User: The target is a bacterial isochorismatase-like domain-containing protein.

Target sequence: MKKALILIDIQREYTTEGRPFYIESIAQSLDNAKKMLEKARKENWFIVHVRHIQEGEIFNGNDYSYFVTDFEPQVGEQQVIKSKFSCFSSLEFTQFLDQKQQWEWFVIGYGSTMCCLSTIIDGYHRGYNFTFVHDASCAKKTENFSEEVNHRFATEHIRTFGNVCSLRDIG

Starting minibinder: NEVTTYQLAPDQQGFDSIREFIESLGIRFLATYSFLDEEGRIRYQSFALRDGERVVKDIILDPKTGELELRQIEESEYAFLNQ

Folding the sequences together gives this model.
């Protein structure tokens, strides 16, 4: 079975204290995301790195928009830049995934409530059955809900549109 | 006449450094497919914008010399689509 990994927005905006999208609890999921990427590389999966760039002061192409250390794309891996929540808003991302609906697709990255959720919903309507690796992702807190609560709610809703697993479940 | 060549220092040969350099030339990346060619050079074939127009760029780094070639190619030459 052909396997693929989508890394959504693993960028320094999420890991840099003082930035508006900083996620305090990110360290554990980031470590799991690194292990997932290492597994995908070792097993020669199809790998797509997605970078979010938009106008304004957040995700604007500066150093905070760099991929996190250890998550730089390697030769043979695809890269996509998007400016909307769903990765399918990129024509090139859509093209990279075209005709691969029956592949086993794993999704990691940030935020679970935003770009991950939006992409997985969009993929569901496009014939993909994405598997979200829930412990290689997390969410920003909101006014009324903690990072953990937001991430848990997103994960539960993702089960409607795809599969959810942990890193351990993949081997 | 359509190929431009640059010499990169060893610490300028990572993709983010190459991207920033090429973007300083007025080219905004949308997506990149990368591979090693038959000569061992690193190829970055990118959909991009230049003056608002969608183009495909072939970016070729020779890791032995640090030489970077930049040229525009047709979409039919984009290696991913020919897999």
């Amino acid at each position: 079975m052909k396997k693929a990994l989508i890394l959504i927005d693993i960028q320094r905006e999420y890991t840099t204290e003082g930035r508006p999208f900083y996620i305090e609890s990110i360290a554990q999921s980031l470590d799991n995301a690194k292990k997932m990427l290492e597994k995908a590389r070792k097993e020669n999966w199809f790998i797509v790195h997605v970078r979010h760039i938009q106008e304004g002061e957040i995700f604007n192409g500066n150093d905070y928009s760099y991929f996190v250390t250890d998550f730089e794309p390697q030769v043979g891996e695809q890269q996509v830049i998007k400016s909307k929540f769903s990765c399918f808003s990129s024509l090139e991302f859509t093209q990279f995934l075209d005709q691969k609906q029956q592949w086993e697709w794993f999704v990691i990255g940030y935020g679970s409530t935003m770009c991950c959720l939006s992409t997985i919903i969009d993929g569901y309507h496009r014939g993909y059955n994405f598997t979200f690796v829930h412990d290689a992702s997390c969410a920003k807190k909101t006014e009324n809900f903690s990072e953990e609560v937001n991430h848990r709610f997103a994960t539960e809703h993702i089960r409607t549109f795809g599969n959810v697993c942990s890193l351990r479940d993949i081997g | 006449n359509e190929v431009t060549t640059y010499q990169l220092a060893p610490d300028q040969q990572g993709f983010d450094s190459i991207r920033e350099f090429i973007e300083s030339l007025g080219i905004r990346f949308l997506a990149t497919y990368s591979f090693l060619d038959e000569e061992g050079r690193i190829r970055y074939q990118s959909f991009a914008l230049r003056d608002g127009e969608r183009v495909v760029k072939d970016i070729i780094l020779d890791p032995k010399t640090g030489e970077l070639e930049l040229r525009q190619i047709e979409e039919s030459e984009y290696a991913f689509l020919n897999q």

Model: Every structure and binding effect described here comes from computational prediction, not from laboratory measurement.

User: Does G14S+D16N strengthen the binder's hold on the target?

Model: No, predicted binding gets weaker. Binder D16, in the first helix, forms a salt bridge with target R51, whereas neutral N16 rests against target E72. Binder E20 also stops packing against target Y66. Position 14 makes no lasting contact either way, so the lost charge pair is a plausible cause, though G14S could affect the loop's shape.

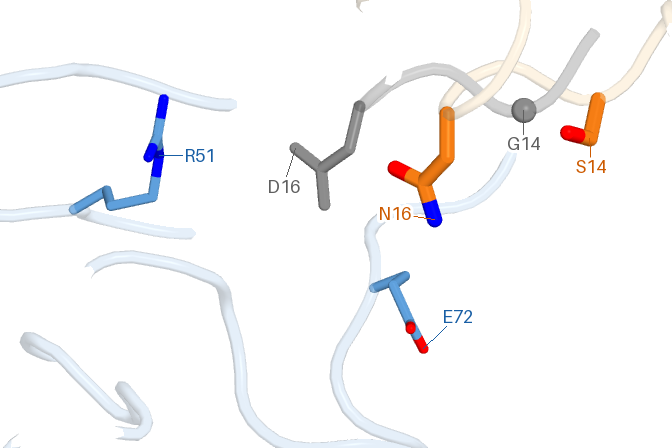
G14S+D16N near target R51 and E72, with old side chains gray, new ones orange and target residues blue. Each close-up shows one of several predicted models, with close polar atoms joined by dashes; the text follows the consensus of the predictions, so the two can differ.

User: Can you tell me whether D16N+E20R damages the interface?

Model: Yes, binding is predicted to suffer. N16 trades the bridge to target R51 for hydrogen bonds to target Y66 and E72. R20 still lies against Y66 but lacks the hydrogen bond E20 makes to it. The new contacts apparently fail to repay the losses.

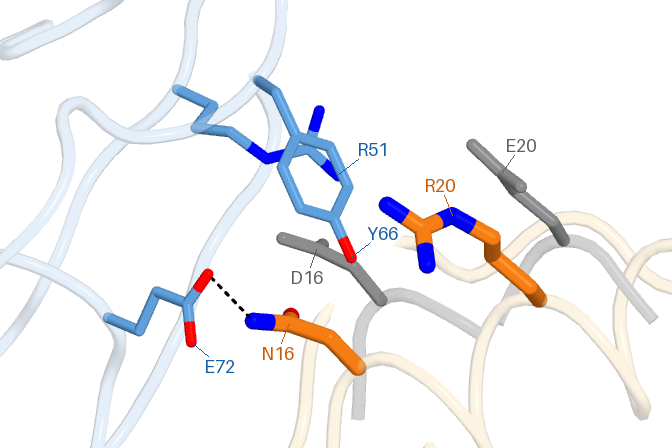
D16N+E20R beside target R51, Y66 and E72.

User: True or false: L30I+S34D+L36F would outperform the best design so far.

Model: False, it is predicted to fall far short. In the starting design, the binder's second strand pairs with the target backbone, L30 with target I81 and S34 with target G76, while L36 touches target V75. The mutant has no reliable placement, so disrupted pairing is only a guess.

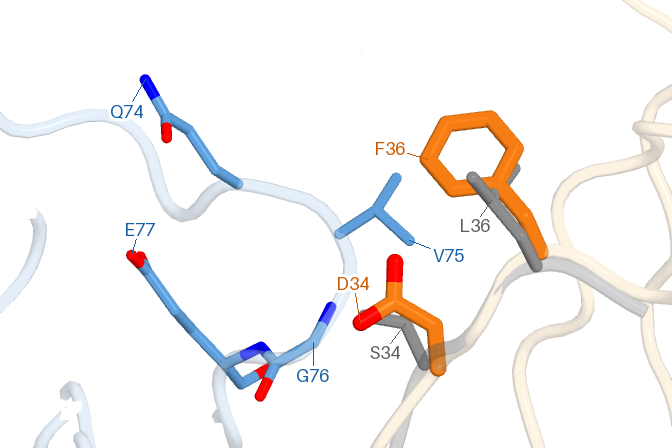
S34D+L36F overlaid on the earlier pose, by target Q74 through E77.

User: Would you expect T32V+F35K+V56A to loosen the hold?

Model: Yes, the modelled hold loosens greatly, leaving no dependable pose. Binder T32 normally pairs with the backbone of target Q79, F35 grazes target V75 and G76, and V56 has no steady target partner. Valine could keep the backbone bond, so these contacts do not explain the drop.

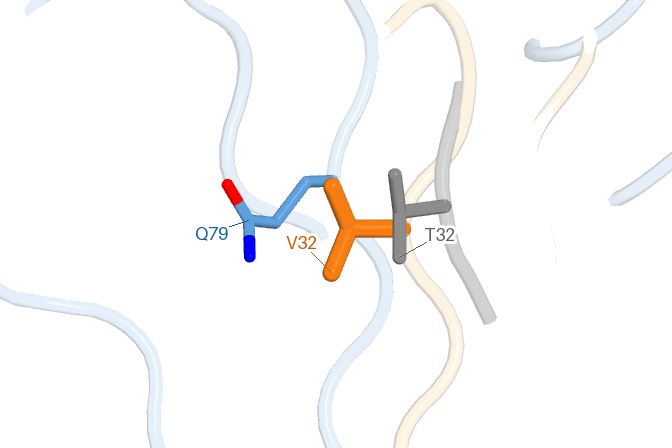
T32V overlaid on the earlier pose, next to target Q79.

User: Explain briefly how D16N+L36K+D58E changes binding.

Model: It sharply erodes predicted binding. N16 hydrogen-bonds to target E72 but gives up target R51, and K36 only brushes target V75, where leucine packs. A charged lysine probably suits that nonpolar spot poorly. Binder position 58 makes no steady contact with either acid.

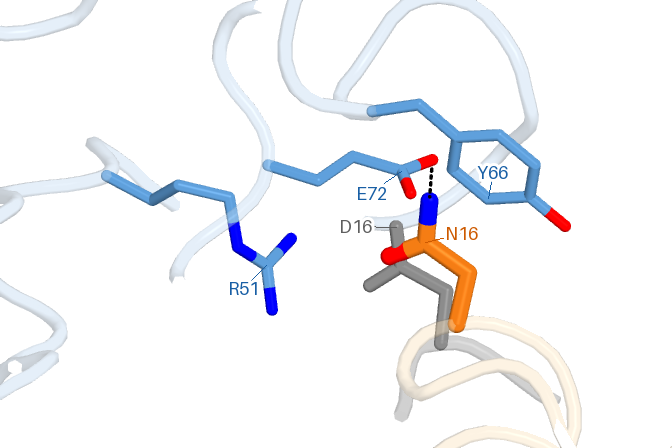
D16N among target R51, Y66 and E72.

User: Would F29L+T32V+F47E tighten or loosen the grip?

Model: Loosen it severely, by prediction, and the binder's position becomes uncertain. Binder F29 and T32 belong to the pairing strand, while F47, on the third strand, lies against target E92. A glutamate there might repel E92, but its effect cannot be separated from the others.

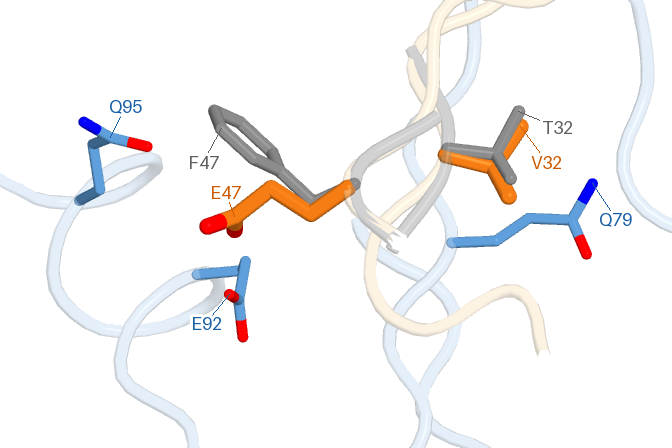
T32V+F47E overlaid on the earlier pose, with target Q79, E92 and Q95.

User: Does R19E+R54Y strengthen the hold?

Model: No, computed binding gets much weaker, with no trustworthy pose. Binder R19 sits near target R51, another positive charge, so reversing it looks attractive. However, R54Y removes the fourth strand's salt bridge to target E92, which may outweigh any relief.

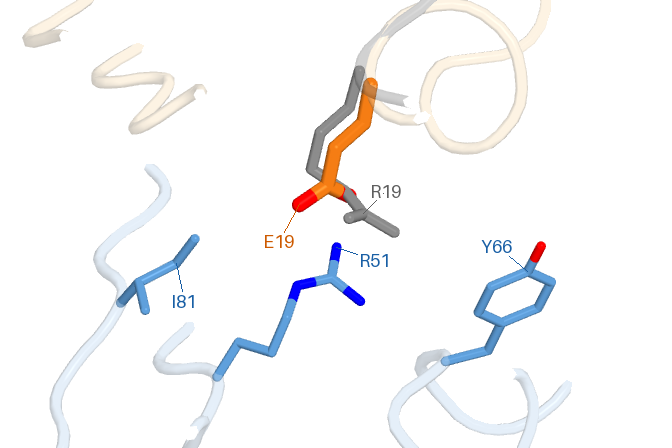
R19E overlaid on the earlier pose, near target R51, Y66 and I81.

User: Can you tell me whether L30V+F35N damages the interface?

Model: Yes, binding is expected to suffer badly. Binder L30 packs against target E92 besides pairing with target I81, and F35 skims the target loop. Both substitutions remove nonpolar bulk from the second strand and might unsettle it, but no convincing complex emerges to show this.

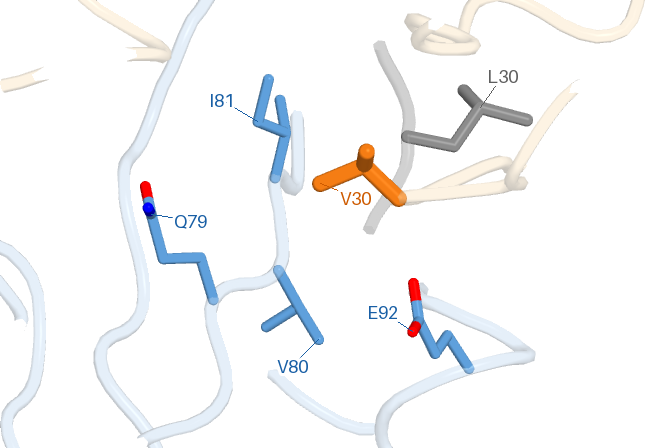
L30V with target Q79, V80, I81 and E92.

User: True or false: S34H+R54Y+F80L would beat the best design so far.

Model: False, its predicted binding is far poorer, and its placement is unresolved. It removes the S34 hydroxyl that bonds to the backbone of target G76, the R54 charge facing target E92, and the F80 ring against target F46 and F96. Any of these could matter.

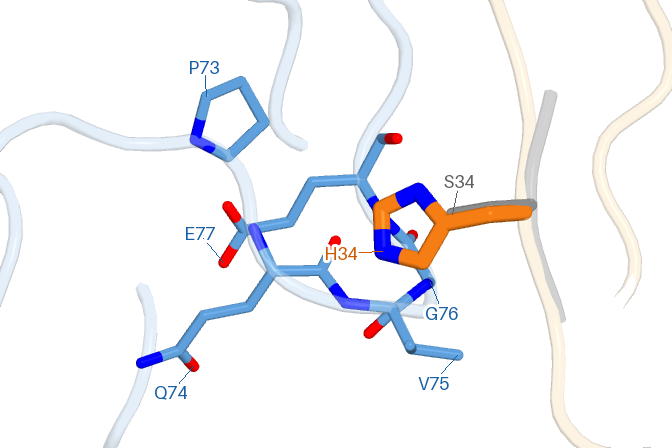
S34H overlaid on the earlier pose, along target P73 through E77.

User: Would you expect F15N+E20F+L30T to loosen the hold?

Model: Yes, it loosens drastically in the prediction, which settles on no clear arrangement. Binder F15 and L30 originally pack against target Q79 and E92 respectively, and both become smaller and polar. F20 also cannot supply the hydrogen bond from E20 to target Y66. These losses may add up.

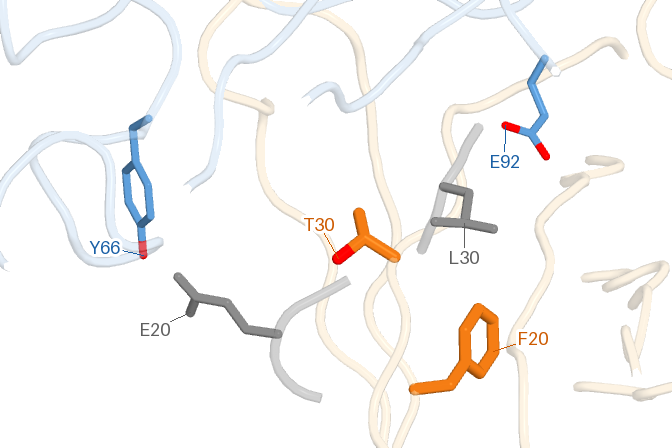
E20F+L30T overlaid on the earlier pose, by target Y66 and E92.

User: Explain briefly how D16N+R19L+K57I changes binding.

Model: It greatly boosts predicted binding, and this mutant replaces the starting design as the best design so far. R19L removes a positive charge near target R51 and puts leucine against the rings of target Y66 and F67. N16 loses its salt bridge but packs against those rings too, hydrogen-bonding to the F67 backbone and, through its own backbone, to target E72. Binder F15 gains contacts with target F67, E72 and P73, while position 57 still has no steady partner.

Since the earlier D16N mutants all keep R19 and fare worse, relieving the repulsion may be what lets the helix settle. No mutant isolates that effect.

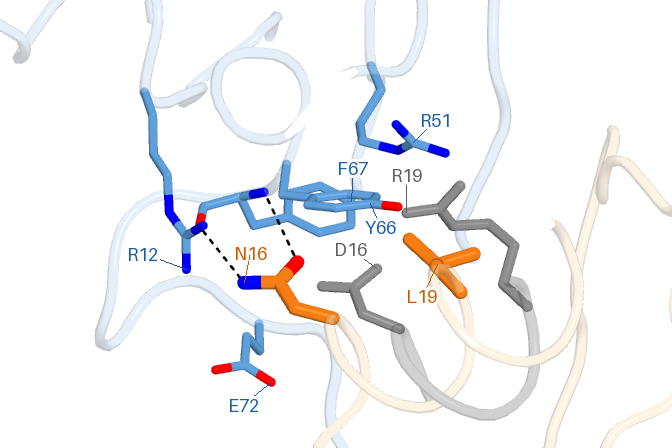
D16N+R19L with target R12, R51, Y66, F67 and E72.

User: On that new background, would T32H+S34H tighten or loosen the grip?

Model: Loosen it a great deal, according to the prediction. Both histidines keep their backbone pairing and add packing, H32 against target Q79 and H34 against target Q74 and V75. But the hydroxyl hydrogen bonds to target Q79 and G76 vanish, and binder N16 loses target F67. Small hydroxyl side chains seem to fit this strand better.

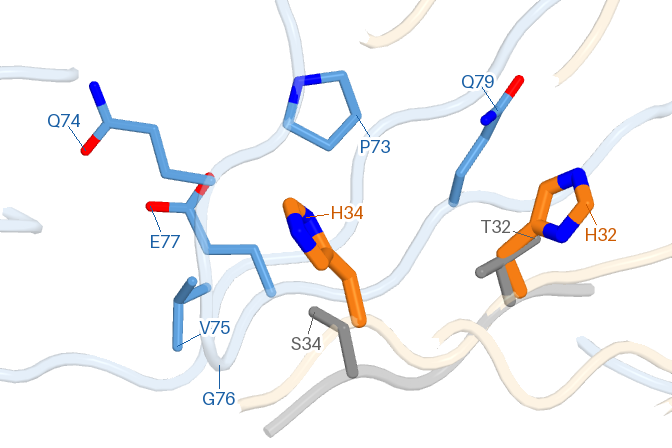
T32H+S34H along target P73 through E77 and Q79.

User: Does N16M+S34Y+F47R strengthen the hold?

Model: No, modelled binding weakens. M16 packs broadly but lacks the hydrogen bonds of N16 to target F67 and E72. Y34 covers target P73 through V75 but loses the side-chain bond to target G76, and R47 adds a hydrogen bond to target Q95. Binder L19 also leaves target Y66 and F67, suggesting a less well seated helix.

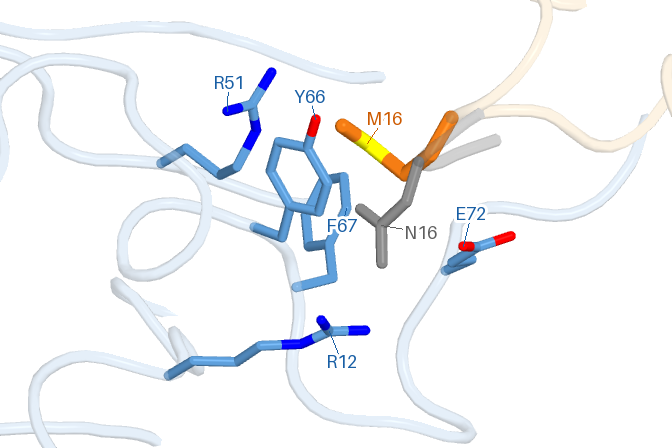
N16M amid target R12, R51, Y66, F67 and E72.

User: Can you tell me whether L19W+R28W+F29I damages the interface?

Model: Yes, predicted binding suffers heavily. W19 meets target Q79 instead of Y66 and F67, and binder N16 loses F67 as well. On the second strand, W28 drops the contact R28 makes with target I81, while position 29 stays marginal. Tryptophan may be too bulky at 19, though the strand changes could also be responsible.

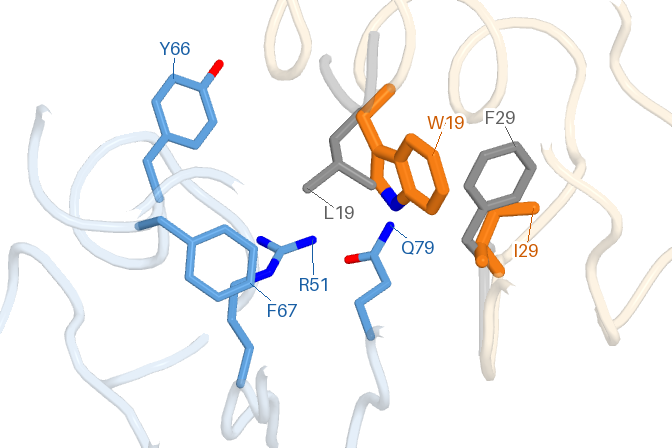
L19W+F29I with target R51, Y66, F67 and Q79.

User: True or false: L19E+E20R+F80Y would outperform the best design so far.

Model: False, the two are predicted to roughly tie, so these substitutions are not kept. E19 forms a salt bridge with target R51, R20 forms one with target D63, and Y80 hydrogen-bonds to target K100 and the backbone of target F96. Those gains may be offset by losing leucine's contact with the target rings and some strand packing against target I81 and F96.

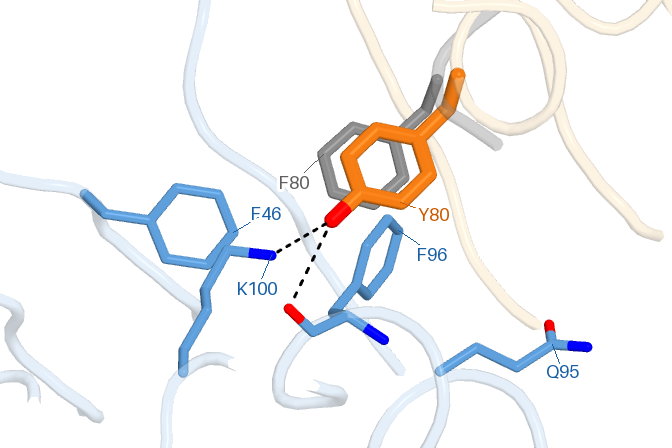
F80Y beside target F46, Q95, F96 and K100.

User: Would you expect L19F+E20R to loosen the hold?

Model: No, the predicted hold tightens, making this the best design so far. Binder E20 sits near the like charge of target D63. R20 turns that into a salt bridge and stays against target Y66, although it approaches target R12. F19 only grazes target Y66 and Q79, but binder N16, E23 and Y33 gain contacts with target E72, Y66 and F96 respectively.

The new charge pair plausibly helps, yet E20R also appears in a weaker mutant and a tied one, so its value seems to depend on its neighbors.

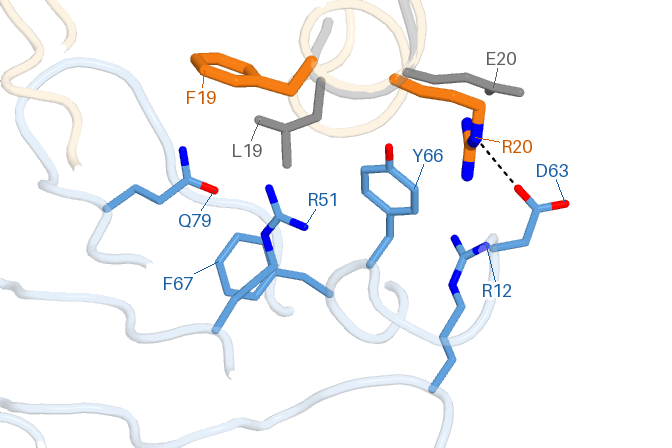
L19F+E20R with target R12, R51, D63, Y66, F67 and Q79.

User: Explain briefly how adding F35Y+F80V changes binding.

Model: It erodes predicted binding. Binder F80, in a loop, lies against target Q95 and F96, and the shorter valine holds neither. Y35 skims target V75 and G76 just as F35 does, which makes the missing ring at 80 the likelier cause.

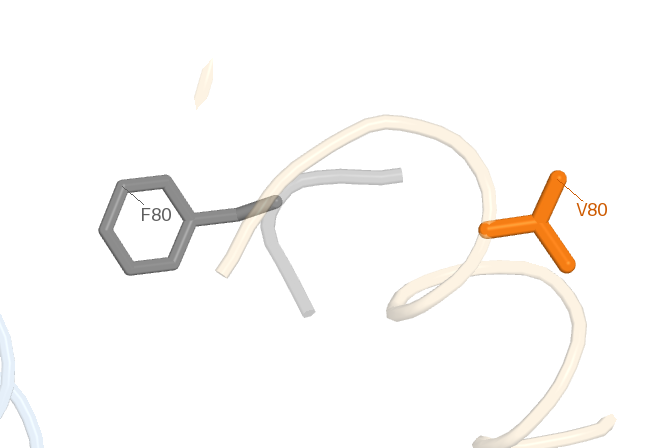
F80V, with the earlier binder overlaid on the new pose.

User: Which design comes out best overall?

Model: The one carrying D16N+R19F+E20R+K57I, which has a confidently modelled interface and is predicted to bind far better than the start.

Its sequence: NEVTTYQLAPDQQGFNSIFRFIESLGIRFLATYSFLDEEGRIRYQSFALRDGERVVIDIILDPKTGELELRQIEESEYAFLNQ

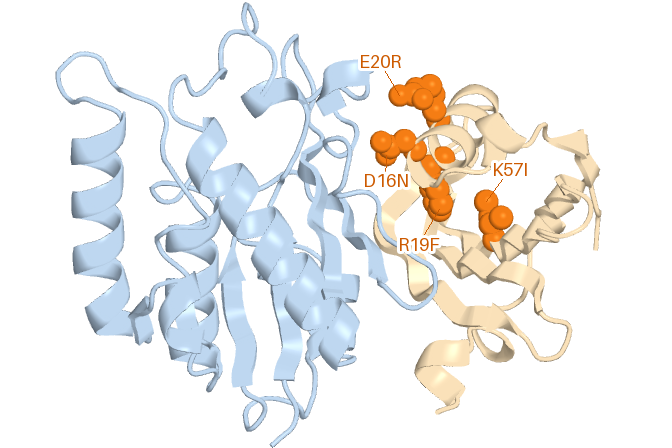
The whole final complex, with the target pale blue, the binder pale orange and side chains that differ from the start as orange spheres.

User: What does this target want from a binder?

Model: The predictions favor a strand whose L30, T32 and S34 pair with the backbone of target I81, Q79 and G76, with small hydroxyl side chains at 32 and 34. Around it, nonpolar L36 and I42 cover target V75, aromatic Y33 and F80 meet target F96, and F47 and positively charged R54 engage target E92.

In the binder's helix, they favor a ring at 15 against target F67 and P73, and a hydrogen-bonding asparagine at 16 combined with leucine or phenylalanine at 19. Alongside F19, binder R20 and E23 complement the charges of target D63 and R51.

They lean against a positive charge or tryptophan at binder position 19, bulky residues at 32 and 34, lysine at 36, an acid at 47, and losing the charge at 54 or the ring at 80. Because every mutant combines substitutions, each of these preferences remains an inference.